The starting design is a 77-residue minibinder, modelled against a glycosyltransferase family A protein from Enterobacteriaceae.

Target sequence: MTVSVVIPTIGRDSVYSALKSVFSQTYKVSEIIICYDGDNFSEFQNGLDTFLKLQTDNYNVSSINVGPFSGGNVARQKGVTYSSSEYIALLDDDDIWLPDHIDDYMKFIHSNRNKMILCSCCALINGDDFKNSVLPSRLINLGINFRLFI

Starting design: MSEAERQLAAAKAAVDETLDLPPGSEIEVNVSAMSAEQLQELVRFADVARKKRGNVDVLMALDENGQLTIGMFRTKQ

The two are predicted to dock like this:
Amino acid sequence: MTVSVVIPTIGRDSVYSALKSVFSQTYKVSEIIICYDGDNFSEFQNGLDTFLKLQTDNYNVSSINVGPFSGGNVARQKGVTYSSSEYIALLDDDDIWLPDHIDDYMKFIHSNRNKMILCSCCALINGDDFKNSVLPSRLINLGINFRLFI
Amino acid sequence: MSEAERQLAAAKAAVDETLDLPPGSEIEVNVSAMSAEQLQELVRFADVARKKRGNVDVLMALDENGQLTIGMFRTKQ
């Protein structure tokens, strides 16, 4: 089971603390996608590259330019479209996850893998991993395989 | 009240109870009598209930026999 993390940001310094909380997850995510929604992508990329060089491990971090100032929902959607994992975890650039956050969700999903998962925000249905969703009703407007947001 | 209405009320109570338990707690309830519309109402109720608490989330899993497992998660500091 693979997980992509999507982080929208206008480039606030808090994004680096949010990103560190992903590095600290006990469940290793497959990719991290930073959706830059500010107006200077090259400067952001340089700062991100400098930050990543200071880290002791290699992480699969990508940044994409979704801006300028398209809004958080647009930025998240573009990150979802860019991602390739079965499951998508959304992290705001001013939030910090607890270390077991992803692992707790993945344990529940694994223990219930033969069941229909009901989710209030979105039932992301990969045609290979879930039966037809009942709730919420299908998210047909995305035009991609639906994935569970965690 | 009908069995379906009784099950919906019990499922809503189970969501609230699960959200007040320690992280990683699970509660099971039977919802085999509930319609698809009532399941949608339960999902909306769960979304409101978790948002009131702020740093928690809830997932629900439904099997073929109408048994619903409700799990709660702490999400952020």

Every structure here is predicted, and effects on binding are computed from those models rather than measured.

The binder's second strand pairs with a target strand, with backbone hydrogen bonds joining its Met60 and Leu62 to target Leu118 and Met116. Binder Leu59 and Phe73 cover the target's helical Tyr105 and Phe108. The binder's second helix rests against target Ser120, and its tail reaches the target loop from Asp95 to Leu98.

Does changing Asp47 to His and Arg74 to Gln make the binder hold more tightly or more loosely?

More tightly, the prediction says, and this becomes the working design. On the second helix, Asp47 simply leans on target Ser120, whereas histidine hydrogen-bonds to that residue's backbone and touches target Cys122. On the third strand, Gln74 keeps the arginine's contact with target Leu98. The new bond may help, but neither substitution can be credited alone.

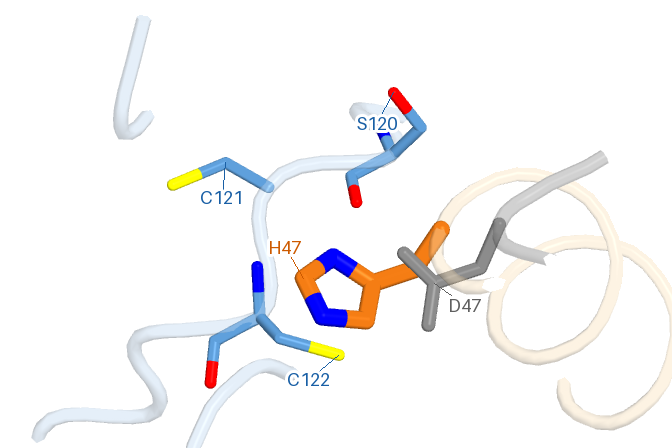
Asp47 to His, with the old side chain in gray, the new one in orange, and target Ser120, Cys121 and Cys122 in blue. Here and below, any dashes link polar atoms that lie close in one sampled model; the text goes by what most predictions agree on, which may be fewer bonds.

Where does Met60 to Phe land relative to the working design?

Above it in predicted binding, so Phe60 is carried forward too. Both residues pair with the backbone of target Leu118 and lie against it. With the partner unchanged, the gain may come from a rigid, nonpolar ring fitting the leucine better than flexible methionine does.

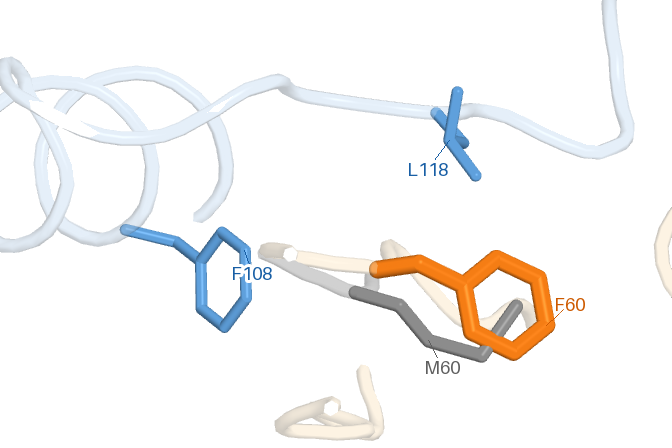
Met60 to Phe, with target Phe108 and Leu118.

Does Ala61 to Ser weaken or strengthen the association?

It weakens it greatly in the model. This second-strand alanine nestles against target Phe108, Asn112 and Lys115. Serine adds a hydrogen bond to Asn112 but loses Lys115. Placing a hydroxyl beside the aromatic ring may cost more than the bond repays.

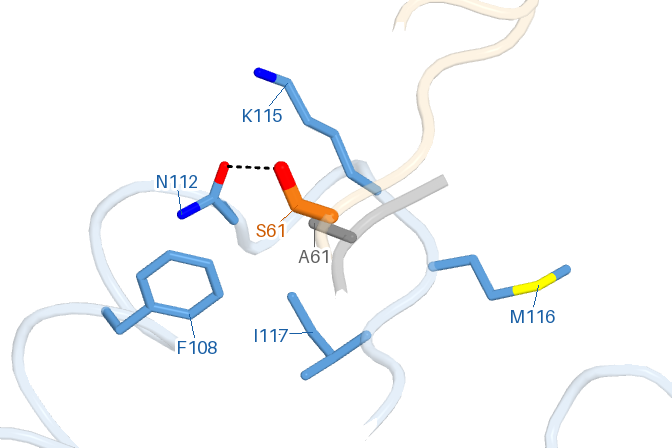
Ala61 to Ser, near target Phe108, Asn112 and Lys115.

Would skipping Met34 to Ser mean missing a better binder?

No, predicted binding declines sharply. Neither residue at this loop position makes lasting contact with the target, yet the binder shifts. Direct contacts do not explain the loss; perhaps methionine supports the binder's own fold.

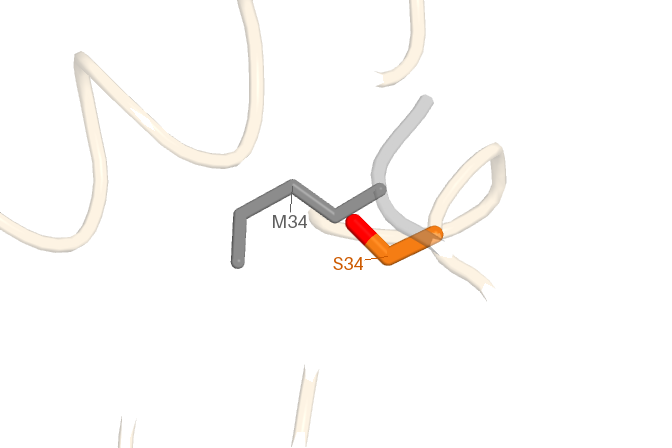
Met34 to Ser, with no target residue near enough to be drawn.

What happens to binding with Asp57 to Phe and Leu62 to Phe?

It is expected to decrease steeply, and the binder can no longer be placed reliably. In the working design, Asp57 hydrogen-bonds to target Tyr105 and Ser120, while Leu62 pairs with target Met116. Bulky rings may disrupt the second strand's fit, though either substitution could be responsible.

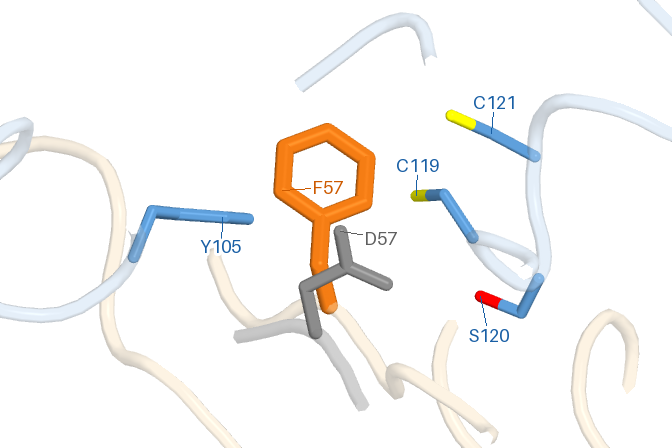
Asp57 to Phe, with target Tyr105, Cys119, Ser120 and Cys121.

Does Asp57 to Glu strengthen binding?

No, computed binding gets much weaker. Glutamate keeps the charge and the hydrogen bond to target Tyr105, but loses the one to target Ser120. The binder moves, and new backbone bonds elsewhere do not compensate. The extra methylene seems to make the side chain too long to bridge both partners.

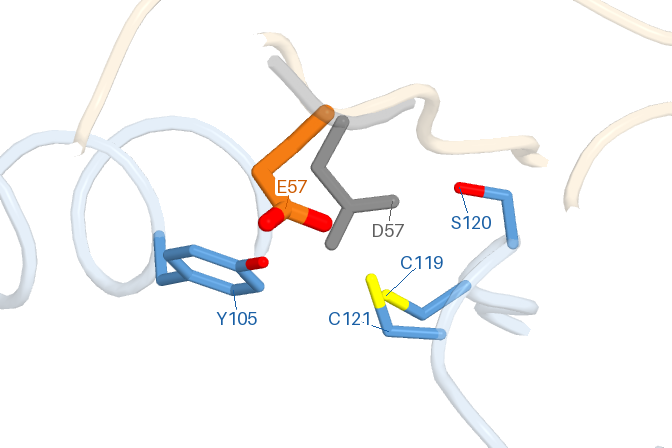
Asp57 to Glu, beside target Tyr105 and Ser120.

Is binding tighter or looser with Phe60 to His and Leu62 to Gly?

Far looser, as modelled, with no dependable arrangement of the complex. The pair removes the hydrophobic side chains that meet target Leu118 and Met116. Histidine is more polar and glycine makes strands more flexible, so either could undermine the pairing.

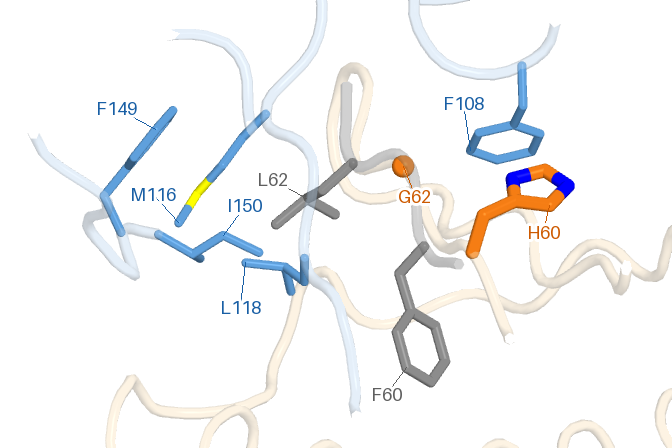
Phe60 to His and Leu62 to Gly, laid onto the earlier design's pose, near target Phe108, Met116 and Leu118.

Where does a design with Ala46 to Tyr and Phe60 to Met stand?

Well below the working design in predicted binding. On the second helix, Ala46 only grazes target Ser120, and tyrosine makes fuller contact. Met60 keeps the strand pairing, but binder Val43 loses target Leu118. Giving up Phe60 probably accounts for some of the loss, and tyrosine may add crowding.

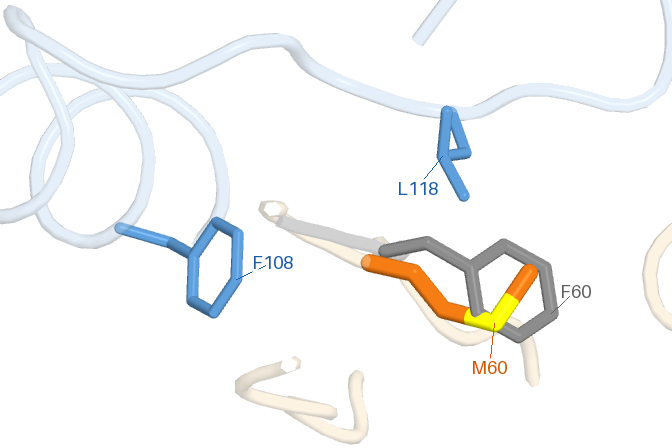
Phe60 to Met, with target Phe108 and Leu118.

Do His47 to Ala and Leu59 to Tyr together weaken or strengthen the association?

They are predicted to weaken it severely. Alanine cannot make histidine's hydrogen bond to target Ser120. On the second strand, Tyr59 retains target Phe108 and Cys119 but trades Tyr105 for Ile117. The binder shifts, and its Ala61 and Asp63 lose contacts. The larger ring may fit poorly, although its effect cannot be separated from that of the missing bond.

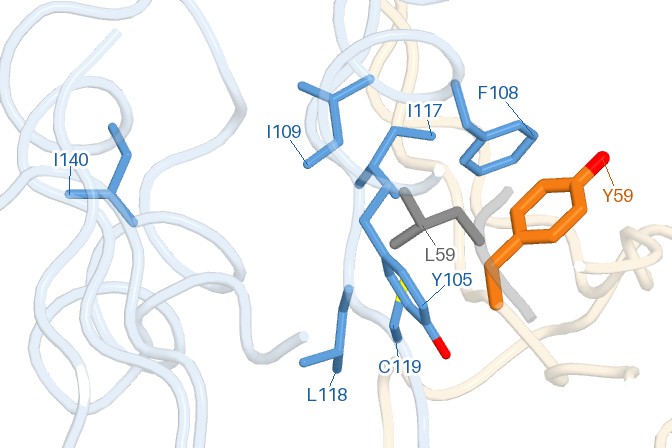
Leu59 to Tyr, among target Tyr105, Phe108, Ile117 and Cys119.

Would passing over Phe60 to Tyr forfeit a better binder?

No, modelled binding falls a long way. Tyrosine keeps the contacts with target Leu118 and also reaches target Ser120, but binder Val43, Asp57 and Gln77 each lose some packing. Since only a hydroxyl is added, the site appears to prefer a wholly nonpolar ring.

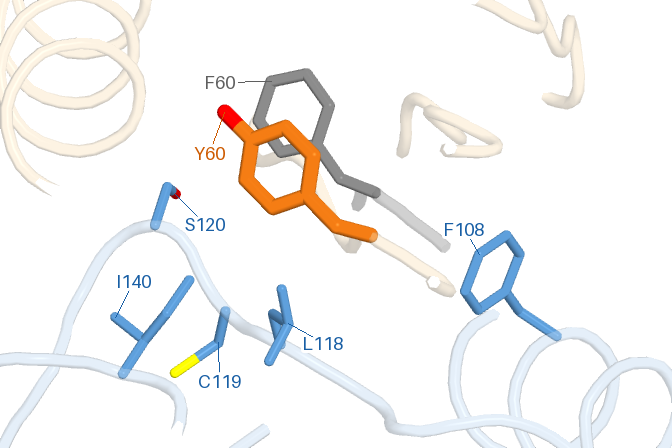
Phe60 to Tyr, near target Phe108, Leu118 and Ser120.

What happens when His47 to Asp is combined with Phe60 to Met?

Predicted binding decreases greatly, and the binder sits differently. Both positions return to their starting residues. Asp47 still touches target Ser120 but gives up the hydrogen bond and the contact with target Leu124, while Met60 stays on target Leu118. The result is consistent with undoing the earlier gains.

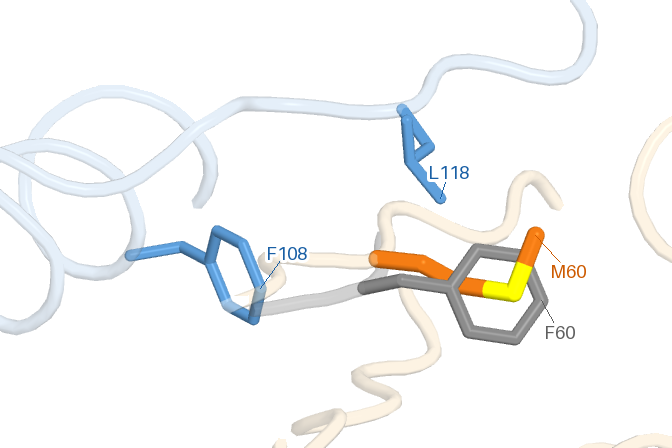
Phe60 to Met, beside target Phe108 and Leu118.

Does Ala46 to Met strengthen binding?

No, it becomes far weaker in the prediction. Methionine presses on target Ser120, which alanine only brushes. The binder moves, and its Val43 and His47 lose their packing against target Leu118 and Ser120, respectively. As with tyrosine here, a large side chain may wedge the helix away.

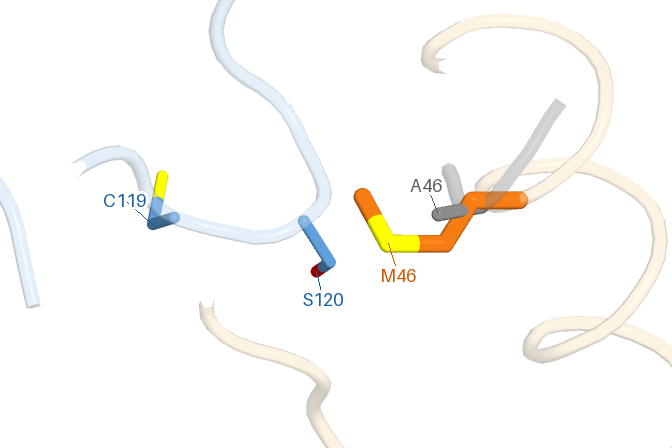
Ala46 to Met, with target Cys119 and Ser120.

Does Arg50 to Leu give a tighter or a looser complex?

A much looser one, by computation. Arg50, on the second helix, makes only glancing contact with target Ser120. Leucine settles against target Cys121 and Cys122 as the binder changes position. That hydrophobic contact may come at the expense of the overall fit.

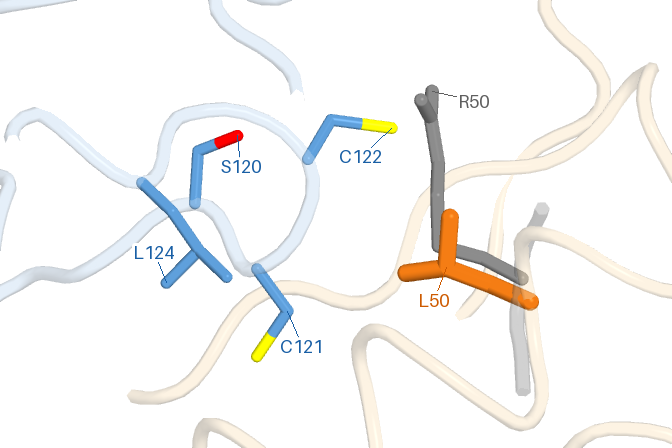
Arg50 to Leu, with target Ser120, Cys121, Cys122 and Leu124.

How does Gln40 to Asp compare with the working design?

It is on par in predicted binding and is not adopted. Neither side chain at this second-helix position steadily touches the target, which may explain the tolerance. Binder Thr69 loses its contact with target Phe108 at no evident cost.

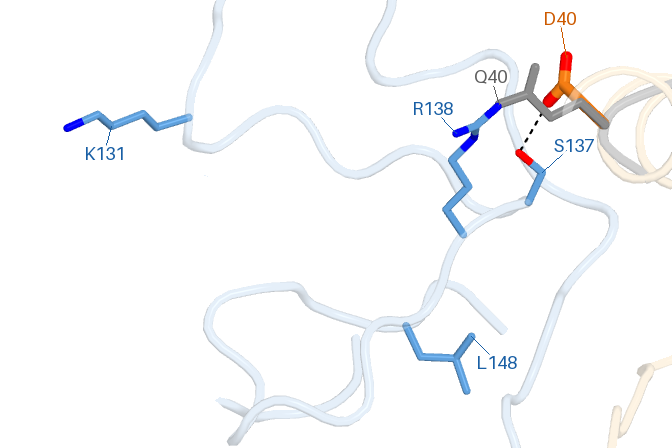
Gln40 to Asp, with target Lys131, Ser137, Arg138 and Leu148.

Is the association weakened or strengthened by Arg44 to Ala with His47 to Phe?

Greatly weakened, in the model. Position 44, also on the second helix, has no stable target partner before or after. Phe47 lies against target Ser120 and Leu124 as histidine does, but cannot form the hydrogen bond. That suggests a ring alone is insufficient, though losing the arginine may matter too.

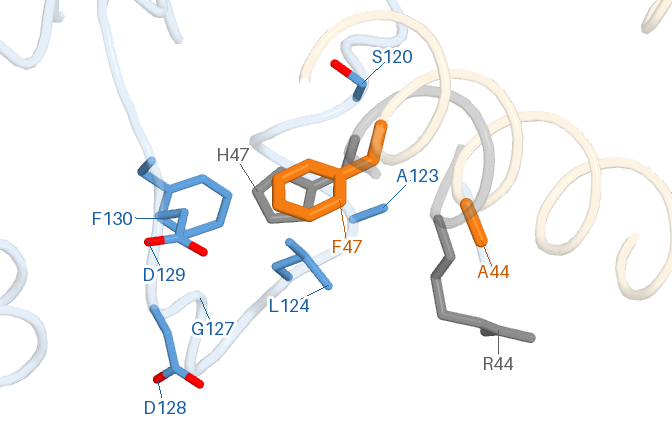
His47 to Phe and Arg44 to Ala, with target residues including Ser120, Ala123 and Leu124.

Would leaving out Asp57 to Asn mean overlooking a better binder?

No, expected binding drops sharply. Asparagine preserves the hydrogen bonds to target Tyr105 and Ser120 and adds contact with target Cys121, so the contacts do not account for the loss. Taken with the glutamate result, it suggests that both aspartate's charge and its short reach matter.

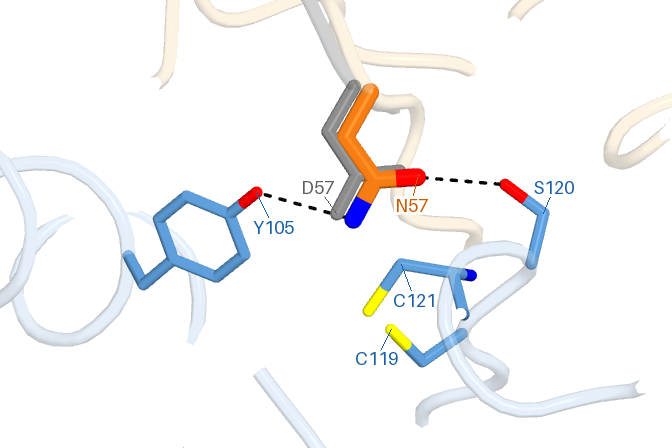
Asp57 to Asn, near target Tyr105, Ser120 and Cys121.

What does Phe73 to Leu do to binding?

Predicted binding decreases, though less drastically than in the other losses. On the third strand, phenylalanine spans target Asp104, Tyr105 and Phe108. Leucine keeps the first two but loses Phe108, and the binder shifts, making new contacts around target Cys121. The broader aromatic ring probably covers this helix better.

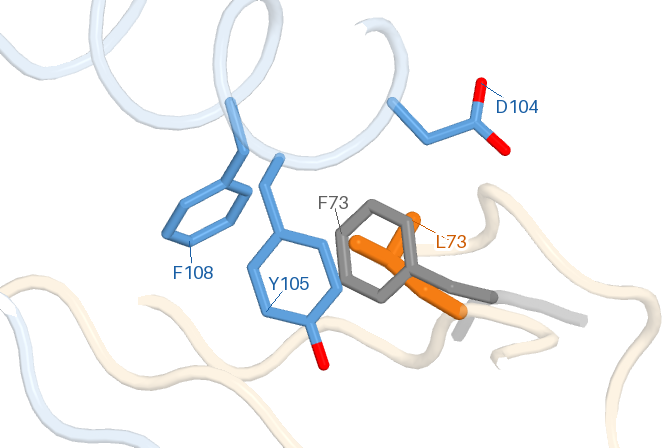
Phe73 to Leu, with target Asp104, Tyr105 and Phe108.

The best design overall carries Asp47 to His, Met60 to Phe and Arg74 to Gln. It is predicted to bind far better than the starting design, with a confidently modelled interface.

Final design: MSEAERQLAAAKAAVDETLDLPPGSEIEVNVSAMSAEQLQELVRFAHVARKKRGNVDVLFALDENGQLTIGMFQTKQ

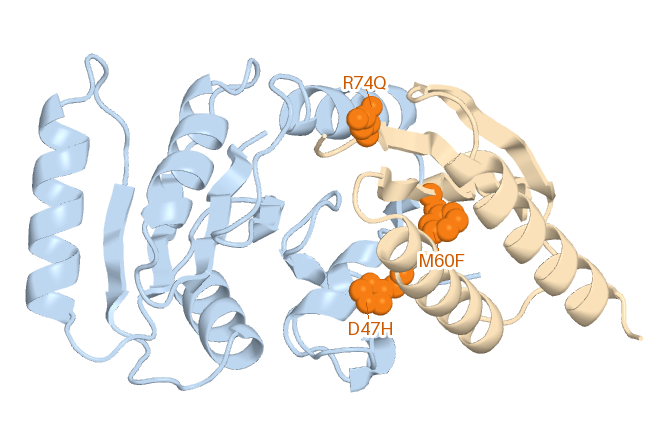
The whole final complex, with the target in pale blue, the binder in pale orange and the side chains that differ from the start as orange spheres.

What, then, does this target want from a binder?

The predictions favor a strand that pairs with target Met116 and Leu118 and lays nonpolar side chains on them, with Leu at binder position 62 and Phe at 60. Around target Tyr105 and Phe108, they favor the binder's aromatic Phe73 and small, nonpolar Ala61, and probably its aliphatic Leu59.

The preferred polar contacts are specific. Short, charged Asp at binder position 57 bridges target Tyr105 and Ser120. His at 47 offers both packing and a hydrogen bond to the backbone of target Ser120, although that position is never changed alone. The binder's tail adds a backbone bond from Thr75 to target Leu98 and a salt bridge from Lys76 to target Asp95, neither tested by substitution.

Within the binder, the models argue against bulk at position 46, added hydroxyls at 60 or 61, leucine in place of Arg50 and serine in place of Met34. Keeping the strand and helix seated together appears to count for more than any one extra contact.